Antibody Fv variants against a plasmid stabilization protein

The binder covered a mixed surface on its target, a plasmid stabilization protein from Pseudomonadota. The site ran from a helix with acidic and basic side chains into a loop bearing tyrosine, glutamate and isoleucine, and took in the N-terminus and a nearby strand aspartate. All structures and outcomes here were computed, and none was measured at the bench.

Target sequence: MTSVELGRGAIDDLDRITDFLMAHDADNAVERKDELLDALRVLTYAPEIGRRAGTGTRELVVGRAARGYVVRYRYVPRADVAVVISIRHQRESR

Starting design: VH: EVQLVQSGAEVKKPGASVKVSCKASGYTFTDHHIHWVRQAPGQGLEWIGGIRPASGSAKYRQKFQGRVTMTADTSTSTVYMELSSLRSEDTAVYYCARLNVIESGGQKSLAFDVWGQGTLVTVSS VL: DVQVTQSPSSLSASVGDRVTITCRSSQSRPSSWAEKRLSWYLHKPGKAPQLLIYEASNRASGVPDRFSGSGSGTDFTLTISSLQPEDFATYYCMQLFELPFTFGQGTKVEIK

The two are predicted to dock like this:
Amino acid sequence: MTSVELGRGAIDDLDRITDFLMAHDADNAVERKDELLDALRVLTYAPEIGRRAGTGTRELVVGRAARGYVVRYRYVPRADVAVVISIRHQRESR
Amino acid sequence: EVQLVQSGAEVKKPGASVKVSCKASGYTFTDHHIHWVRQAPGQGLEWIGGIRPASGSAKYRQKFQGRVTMTADTSTSTVYMELSSLRSEDTAVYYCARLNVIESGGQKSLAFDVWGQGTLVTVSS
Amino acid sequence: DVQVTQSPSSLSASVGDRVTITCRSSQSRPSSWAEKRLSWYLHKPGKAPQLLIYEASNRASGVPDRFSGSGSGTDFTLTISSLQPEDFATYYCMQLFELPFTFGQGTKVEIK
Repeated sequence: MTSVELGRGAIDDLDRITDFLMAHDADNAVERKDELLDALRVLTYAPEIGRRAGTGTRELVVGRAARGYVVRYRYVPRADVAVVISIRHQRESR
Repeated sequence: EVQLVQSGAEVKKPGASVKVSCKASGYTFTDHHIHWVRQAPGQGLEWIGGIRPASGSAKYRQKFQGRVTMTADTSTSTVYMELSSLRSEDTAVYYCARLNVIESGGQKSLAFDVWGQGTLVTVSS
Repeated sequence: DVQVTQSPSSLSASVGDRVTITCRSSQSRPSSWAEKRLSWYLHKPGKAPQLLIYEASNRASGVPDRFSGSGSGTDFTLTISSLQPEDFATYYCMQLFELPFTFGQGTKVEIK
């Protein structure tokens, strides 16, 4: 099973996303954060599912269009580890 | 052409072990996962587990944990499944299948797109 | 674990009939993200399973357009718009939402 690790940038992004949800959709903020983390489960058995997005990186889109997120990660085959680099809202600049 | 070719049928006694091979060709062996599925007579399909050839990492269904071992030999592009402590209910056709990531409409999808021909394992006294 | 249940377990049909098979997944904690990681396979005795539909609705390469799939979340459907002689087989859905991967119990389609 592939290990999934959150890099510092991804932790910071997750905190920022959580703060935004608390400010704008507080009733659902915890559930939305939990759904985002749960969507990363696919990386534990199919880390290649993300489209290639550059040198050694992949992107996984999770959620619906206006409420979707882009998860950027690197898969290291020899170590069988997916390292999440960043998480951004799908409507944000790339 | 992508192919998975399995070893031939086996007849075993209860308590023995069986090792089935699955040789891959037509693609980069370490780019894809290989999983094992079986069908007992008169029964449906049952997932056993899967292996990542690139790392040798394997995951098994809980009911097989402790009795099944999957290994990969990258030098021969071959995956092995060994099932120990065989019982009569282990009589089945065993299939290997490739888990592929398929591009469709700008999205990436998972599927078992290529299957081996099957290996009959018969466990009888 | 996610369980999937197919309906019906068997059916009899004639060549040219429209056939519909359903697959329902159990969900102890449903994802709000649309989950479509469900596939359909055709299986004949003595043959390997054959992928028909992946991601709920995408036909695999070489699969005739009389086969279609639909659904998301918990309810999924395989439809054969006009049954052909080669379509008499057992059909399985398989969920790839999470490990362990699980199959439906199968639907045997027989000639009437």

Binder residues carry the prefix H: (heavy chain) or L: (light chain), and target residues have no prefix. Numbering is sequential along each chain.

In the starting model, CDR-L3 gathered around Y45, while CDR-H3 lay against A46, E48, I49 and R51. CDR-H2 reached the N-terminus and D80, and CDR-L1 followed the helix from E35 to V42.

Trial 1. L:L99W came out level with the starting design in the prediction. The leucine in CDR-L3 had rested against Y45, and the larger tryptophan kept that contact while reaching M1. H:L110 also met Y45. There seemed to be room for the extra bulk but no advantage in it, so leucine stayed.

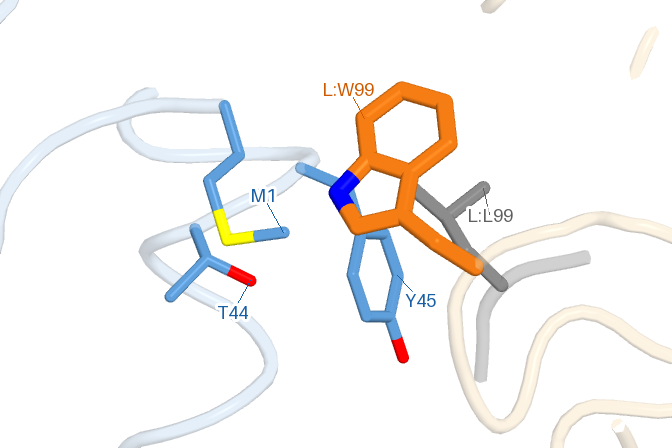
L:L99W beside M1, T44 and Y45, with the old side chain in gray, the new one in orange and target residues in blue. Here and below, any dashes link polar atoms that lie close in one sampled model; the discussion ignores those that don't recur across predictions.

Trial 2. Together, H:R52Y, H:Q107V, H:L110W and L:W33S fell far behind in the prediction and were dropped. H:R52 had formed a salt bridge with D80 and hydrogen bonds to T2 and the backbone of T44 and Y45. H:L110 had touched A46 and I49, L:W33 had lain among E35, L36, V62, G63 and Y69, and H:Q107 had lacked a consistent partner. The variant could not be placed reliably on the target. Losing the arginine's charge or the broad ring of L:W33 may have hurt, but no single edit could be blamed.

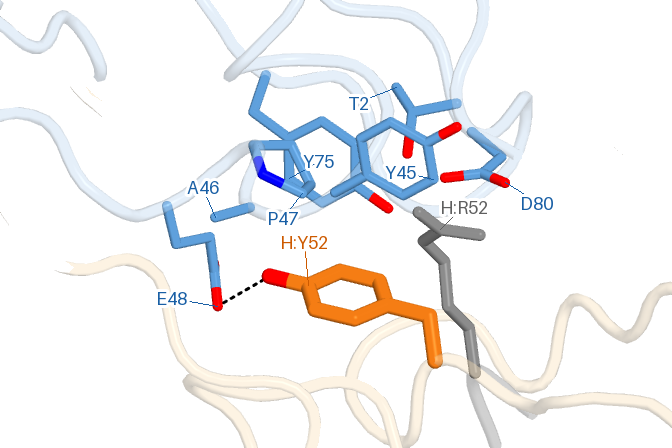
H:R52Y with nearby target residues, including T2, Y45, E48 and D80.

Trial 3. With L:F101L, the prediction put the variant far behind the start. This CDR-L3 phenylalanine had packed against Y45, and with leucine no dependable binding pose emerged. Leucine is also hydrophobic, which suggested that the size or flat face of the ring mattered beside the tyrosine. Phenylalanine was retained.

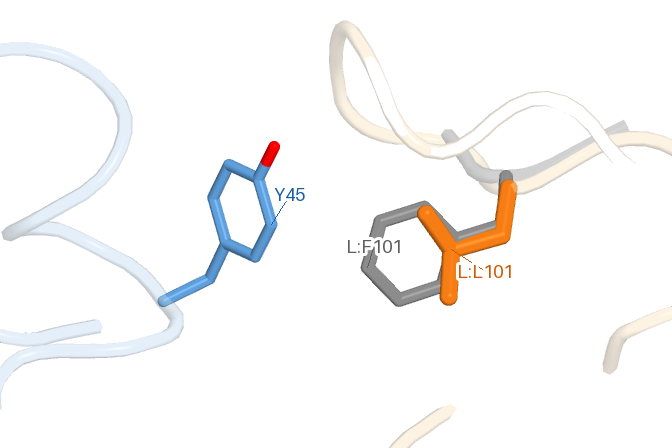
L:F101L next to target Y45.

Trial 4. H:V101H left the predicted standing about the same and was not kept. Valine in CDR-H3 had touched E48 and I49, whereas histidine touched only E48. H:Q107 gained a hydrogen bond to the V61 backbone, but H:H33 and H:S57 lost theirs to the backbones of Y45 and M1, and H:K108 left R51. These shifts may have offset one another.

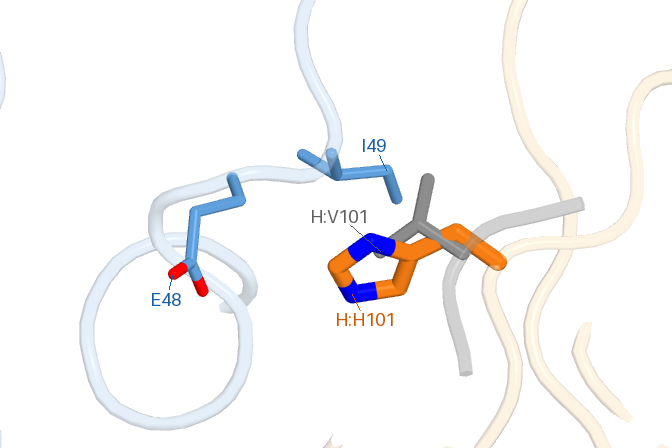
H:V101H alongside target E48 and I49.

Trial 5. H:L110I came out ahead in the prediction and became the best design so far. Isoleucine preserved this CDR-H3 position's contacts with A46 and I49 and added Y45, while H:S57 settled against D80. Moving the side-chain branch closer to the backbone probably gave a better fit to the nonpolar part of the target loop, with no change in size.

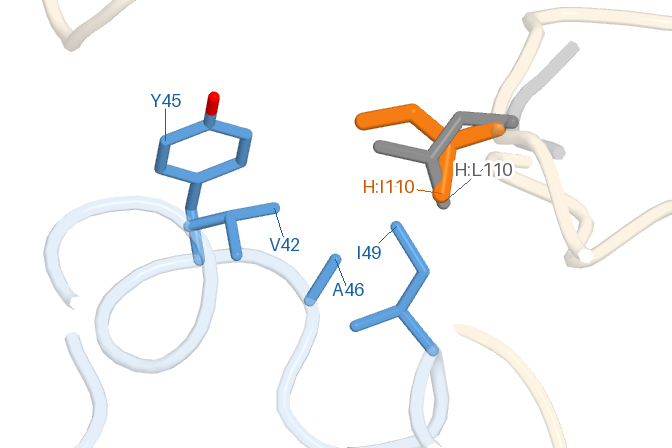
H:L110I among target V42, Y45, A46 and I49.

Trial 6. The prediction placed L:K36W behind the best design so far. Neither lysine nor tryptophan at this CDR-L1 position held a lasting contact with the target, although H:S57 lost its packing against D80 elsewhere. The contacts did not readily explain the result, and lysine stayed.

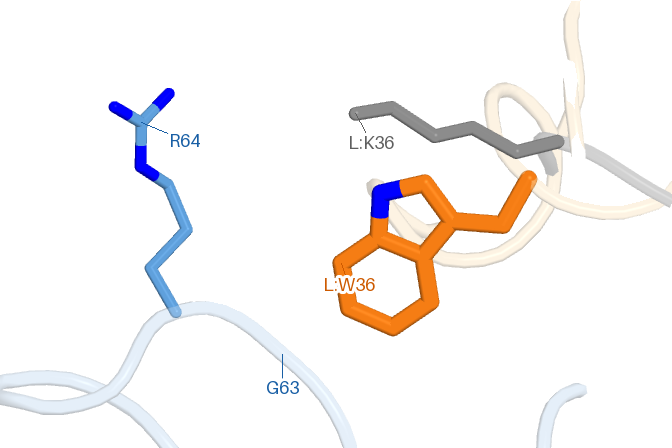
L:K36W with target G63 and R64.

Trial 7. L:F97A came out behind in the prediction and was set aside. The hydrogen bond from this CDR-L3 residue's backbone to Y45 survived, but CDR-L1 rearranged its contacts. L:W33 stopped packing against E35, V62 and G63, while L:R29, L:P30 and L:S32 gained polar contacts with E31, R64 and G63, respectively. The phenylalanine may have helped position the light-chain loops.

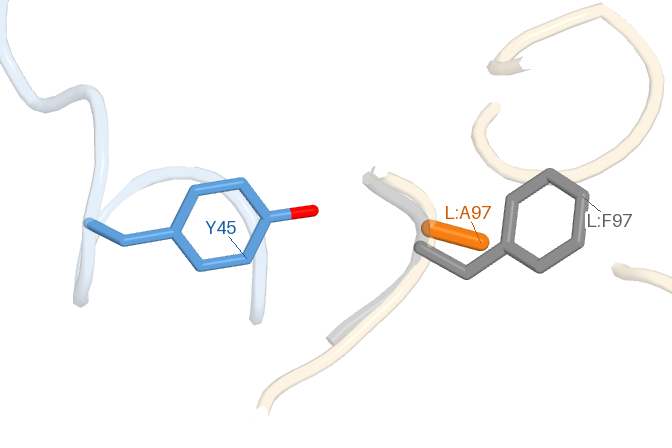
L:F97A near target Y45.

Trial 8. H:K108T moved ahead in the prediction and was carried forward with H:L110I. The CDR-H3 lysine had leaned on I49 with its positive charge near R58. Threonine kept the packing and added a hydrogen bond to the I49 backbone. H:E103 also gained a salt bridge with R51, although H:S57 lost its bond to D80. The new polar contacts were a plausible source of the gain, and the trial did not establish that removing the charge mattered.

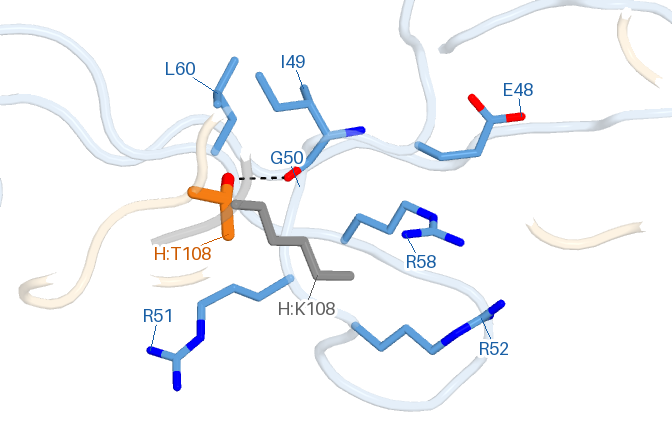
H:K108T with target residues including I49, G50, R51 and R58.

Trial 9. After L:W33T, the variant stood about even with the best design so far in the prediction. Tryptophan had hydrogen-bonded to E35 and lain against E35, L36, V62 and G63, while threonine made no persistent contact. Meanwhile, H:R52 bonded to the T44 backbone and H:S57 to D80. Either such gains compensated or the large ring contributed less than its contacts implied. The edit was not adopted.

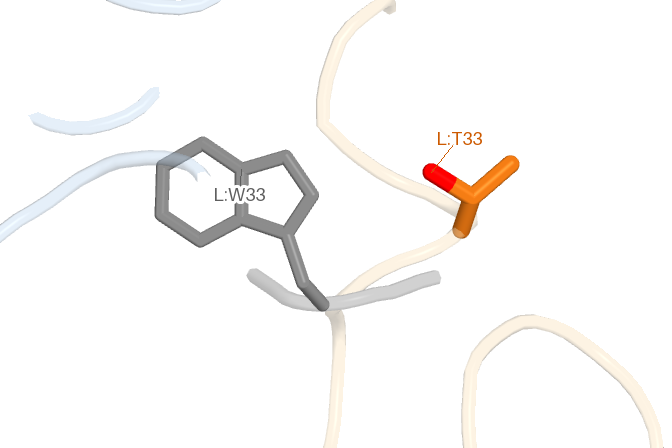
L:W33T with the old binder laid onto the new pose and no target residue close enough to draw.

Trial 10. H:G106N made no clear difference to the prediction. Glycine in CDR-H3 had only grazed R51 and V61, and asparagine brushed these and Q90 just as lightly. The H:G105 backbone gained a hydrogen bond to R51, while H:Q107 left V61 and L:F97 lost a backbone bond to R41. The position appeared peripheral, and glycine remained.

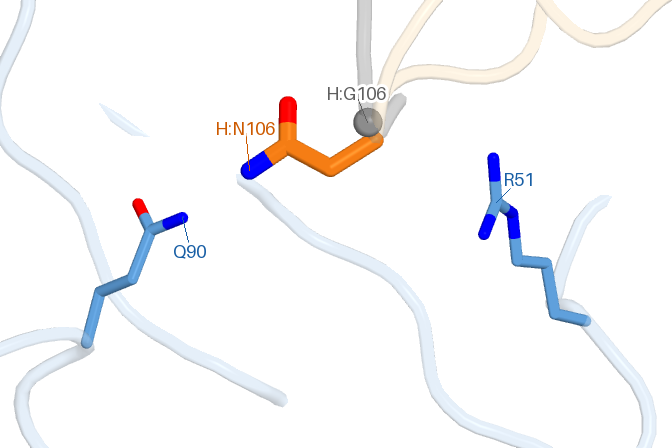
H:G106N near target R51 and Q90.

Trial 11. The combination of H:Q107F, H:T108Y, L:E35G and L:L96T came out far behind in the prediction. Beforehand, H:Q107 and H:T108 had hydrogen-bonded to the backbones of G63 and I49, the L:L96 backbone had bonded to Y45, and L:E35 had sat near the similarly charged D38. No trustworthy pose was obtained afterward. Adjacent aromatic rings might have crowded CDR-H3, and glycine might have loosened CDR-L1, but the effects could not be separated. None of the edits was kept.

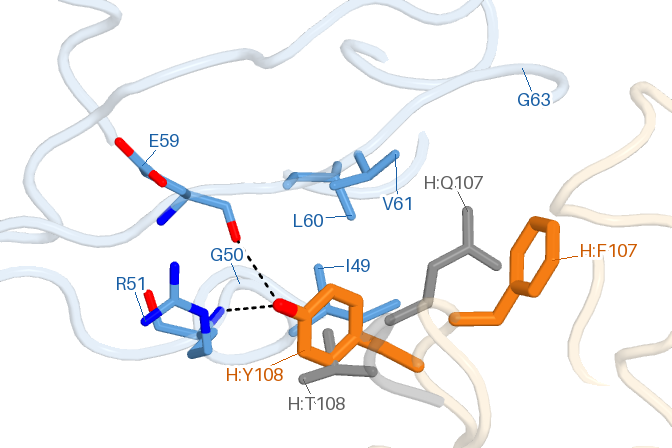
H:T108Y and H:Q107F with target residues including I49, R51, V61 and G63.

Trial 12. L:F97W trailed the best design so far in the prediction. Its backbone still bonded to Y45 but no longer to R41. Since alanine had also fallen behind here, phenylalanine seemed to have a suitable size for holding the loop in place, and it was left unchanged.

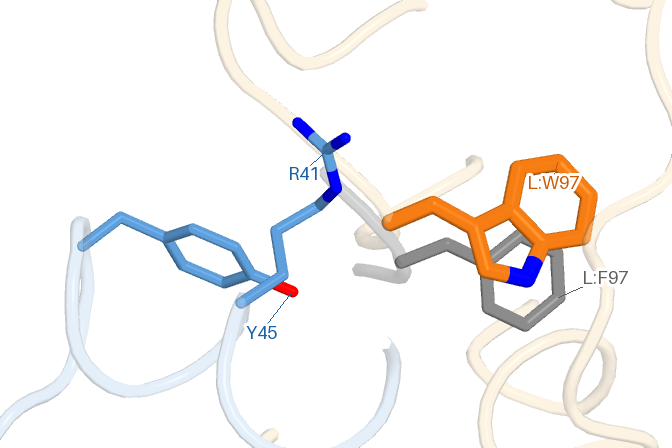
L:F97W beside target R41 and Y45.

Trial 13. H:R52Y, H:S57N, H:T108V and L:R29K together landed far behind in the prediction and were discarded. H:R52 and L:R29 had formed salt bridges with D80 and D38, H:S57 had skimmed D80, and H:T108 had bonded to the I49 backbone. The new complex was too uncertain for its contacts to be read. Tyrosine lacks arginine's charge and valine lacks threonine's hydroxyl, so lost polar contacts were a possible cause. H:R52Y had also appeared in trial 2, but in neither case alone.

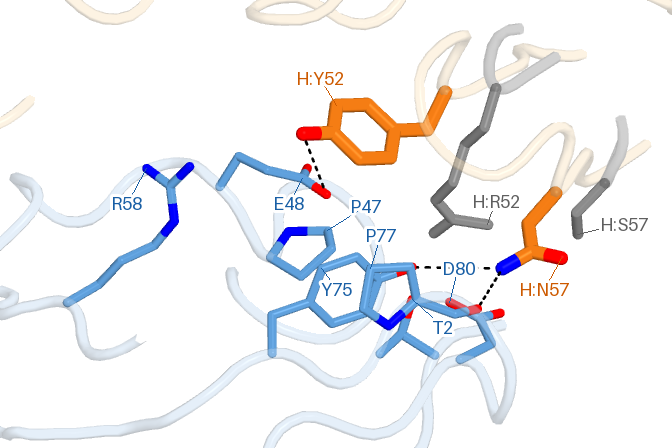
H:R52Y and H:S57N with target residues including T2, E48, Y75 and D80.

Trial 14. L:R37E put the variant far behind in the prediction. Arginine in CDR-L1 had rested on V42, whereas glutamate found no stable partner. Contacts shifted elsewhere too, with L:W33 meeting V42 and H:R52 losing its bond to T2. The shorter side chain may have failed to reach, and its negative charge may have been unwelcome near a helix carrying E35 and D38. Arginine stayed.

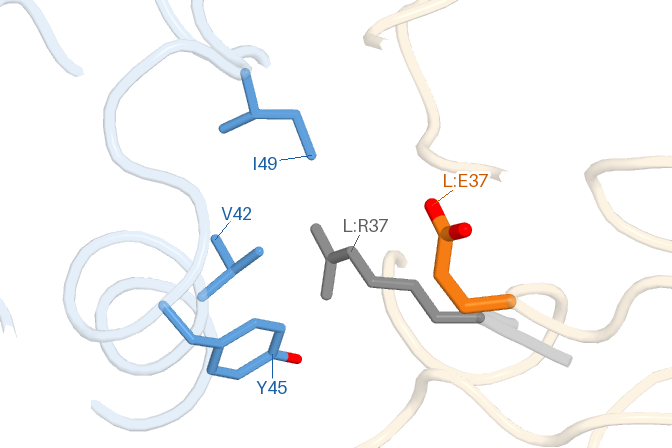
L:R37E with target V42, Y45 and I49.

Trial 15. Made together, H:H33T, H:V101I, H:T108R and L:P30N came out ahead in the prediction, and all were carried forward. H:T33 in CDR-H1 gave up histidine's hydrogen bond to E48, while the larger H:I101 touched E48 as well as I49. H:R108 hydrogen-bonded to the backbones of E48 and I49 and lay along I49, G50 and R51, despite the like charge of nearby R58. L:N30 had no regular contact where proline had grazed E31. Elsewhere, H:R52 packed against Y75 and D80. Bonding to the loop backbone, shared by threonine and arginine at H:108, may have outweighed charge repulsion, though no edit could be credited alone.

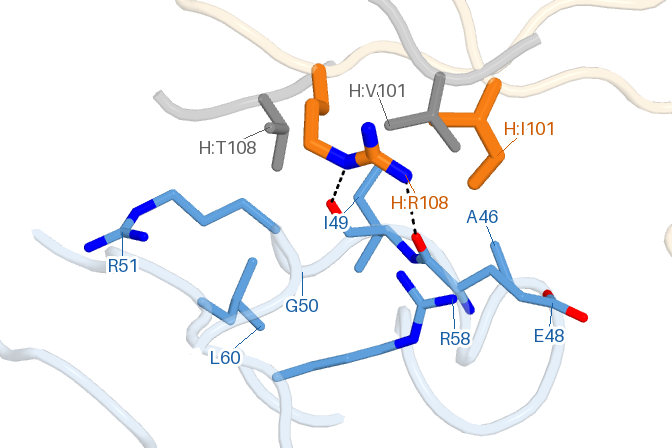
H:T108R and H:V101I with target residues including E48, I49, G50, R51 and R58.

Trial 16. H:A54F came out neither ahead nor behind in the prediction. Alanine in CDR-H2 had touched P77, and phenylalanine extended to R78. However, H:R52 lost its packing against D80 and H:R108 left G50. The added surface apparently brought no net benefit, so alanine was kept.

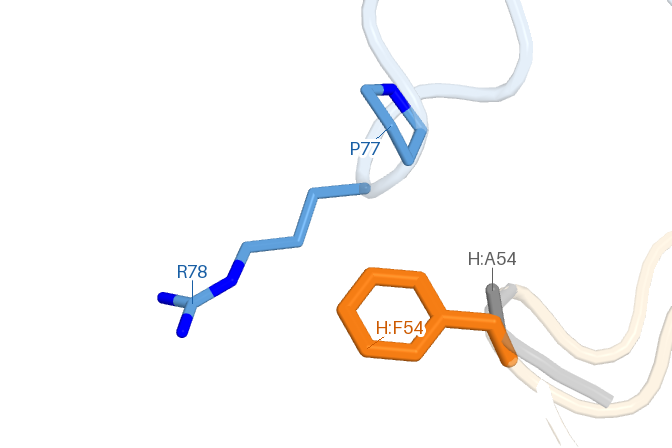
H:A54F beside target P77 and R78.

Trial 17. L:N30P, a return to the starting residue, was level with the best design so far in the prediction. Proline touched E35, whereas asparagine had made no steady contact. Asparagine stayed, but the tie suggested that the gain in trial 15 had come from among the heavy-chain edits.

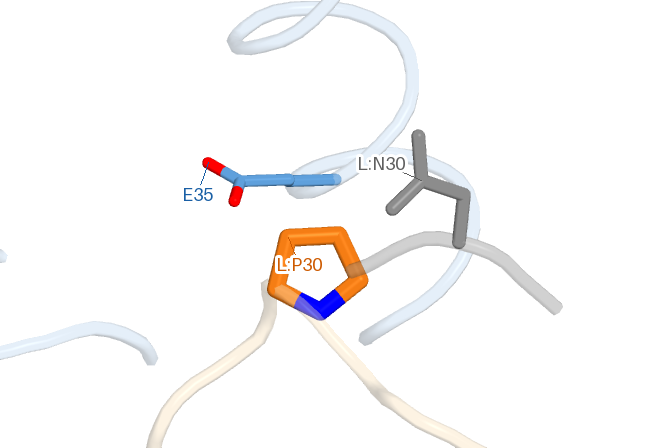
L:N30P near target E35, with the old binder laid onto the new pose.

The best design overall was that of trial 15, which came out far ahead of the start and had a confidently predicted interface. It differed from the start by H:H33T, H:V101I, H:K108R, H:L110I and L:P30N.

Final design: VH: EVQLVQSGAEVKKPGASVKVSCKASGYTFTDHTIHWVRQAPGQGLEWIGGIRPASGSAKYRQKFQGRVTMTADTSTSTVYMELSSLRSEDTAVYYCARLNIIESGGQRSIAFDVWGQGTLVTVSS VL: DVQVTQSPSSLSASVGDRVTITCRSSQSRNSSWAEKRLSWYLHKPGKAPQLLIYEASNRASGVPDRFSGSGSGTDFTLTISSLQPEDFATYYCMQLFELPFTFGQGTKVEIK

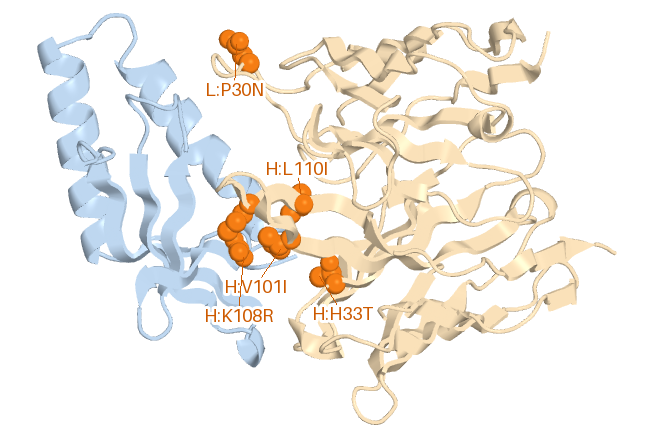
The whole final complex, with the target in pale blue, the binder in pale orange and side chains that differ from the start as orange spheres.

The predictions favored a close fit to the target loop from Y45 to G50. Around Y45, that meant phenylalanine at L:101, isoleucine at H:110, leucine or tryptophan at L:99, and backbone hydrogen bonds from L:L96 and L:F97. Beside I49, the favored designs had a branched hydrophobic residue at H:101 and, at H:108, a threonine or arginine that bonded to the target backbone. Salt bridges flanked this center in the final model, joining H:R52 to E48 and D80, L:R29 to D38 and L:E98 to R41, although none of these binder residues was tested alone.

Added bulk at H:54, H:106 or L:99 brought no predicted gain, and L:33 tolerated a much smaller residue. The predictions argued against leucine at L:101, glutamate in place of L:R37, tryptophan at L:36, and either shrinking or enlarging L:F97. They also disfavored the combinations that included aromatic residues at H:52 or at H:107 and H:108.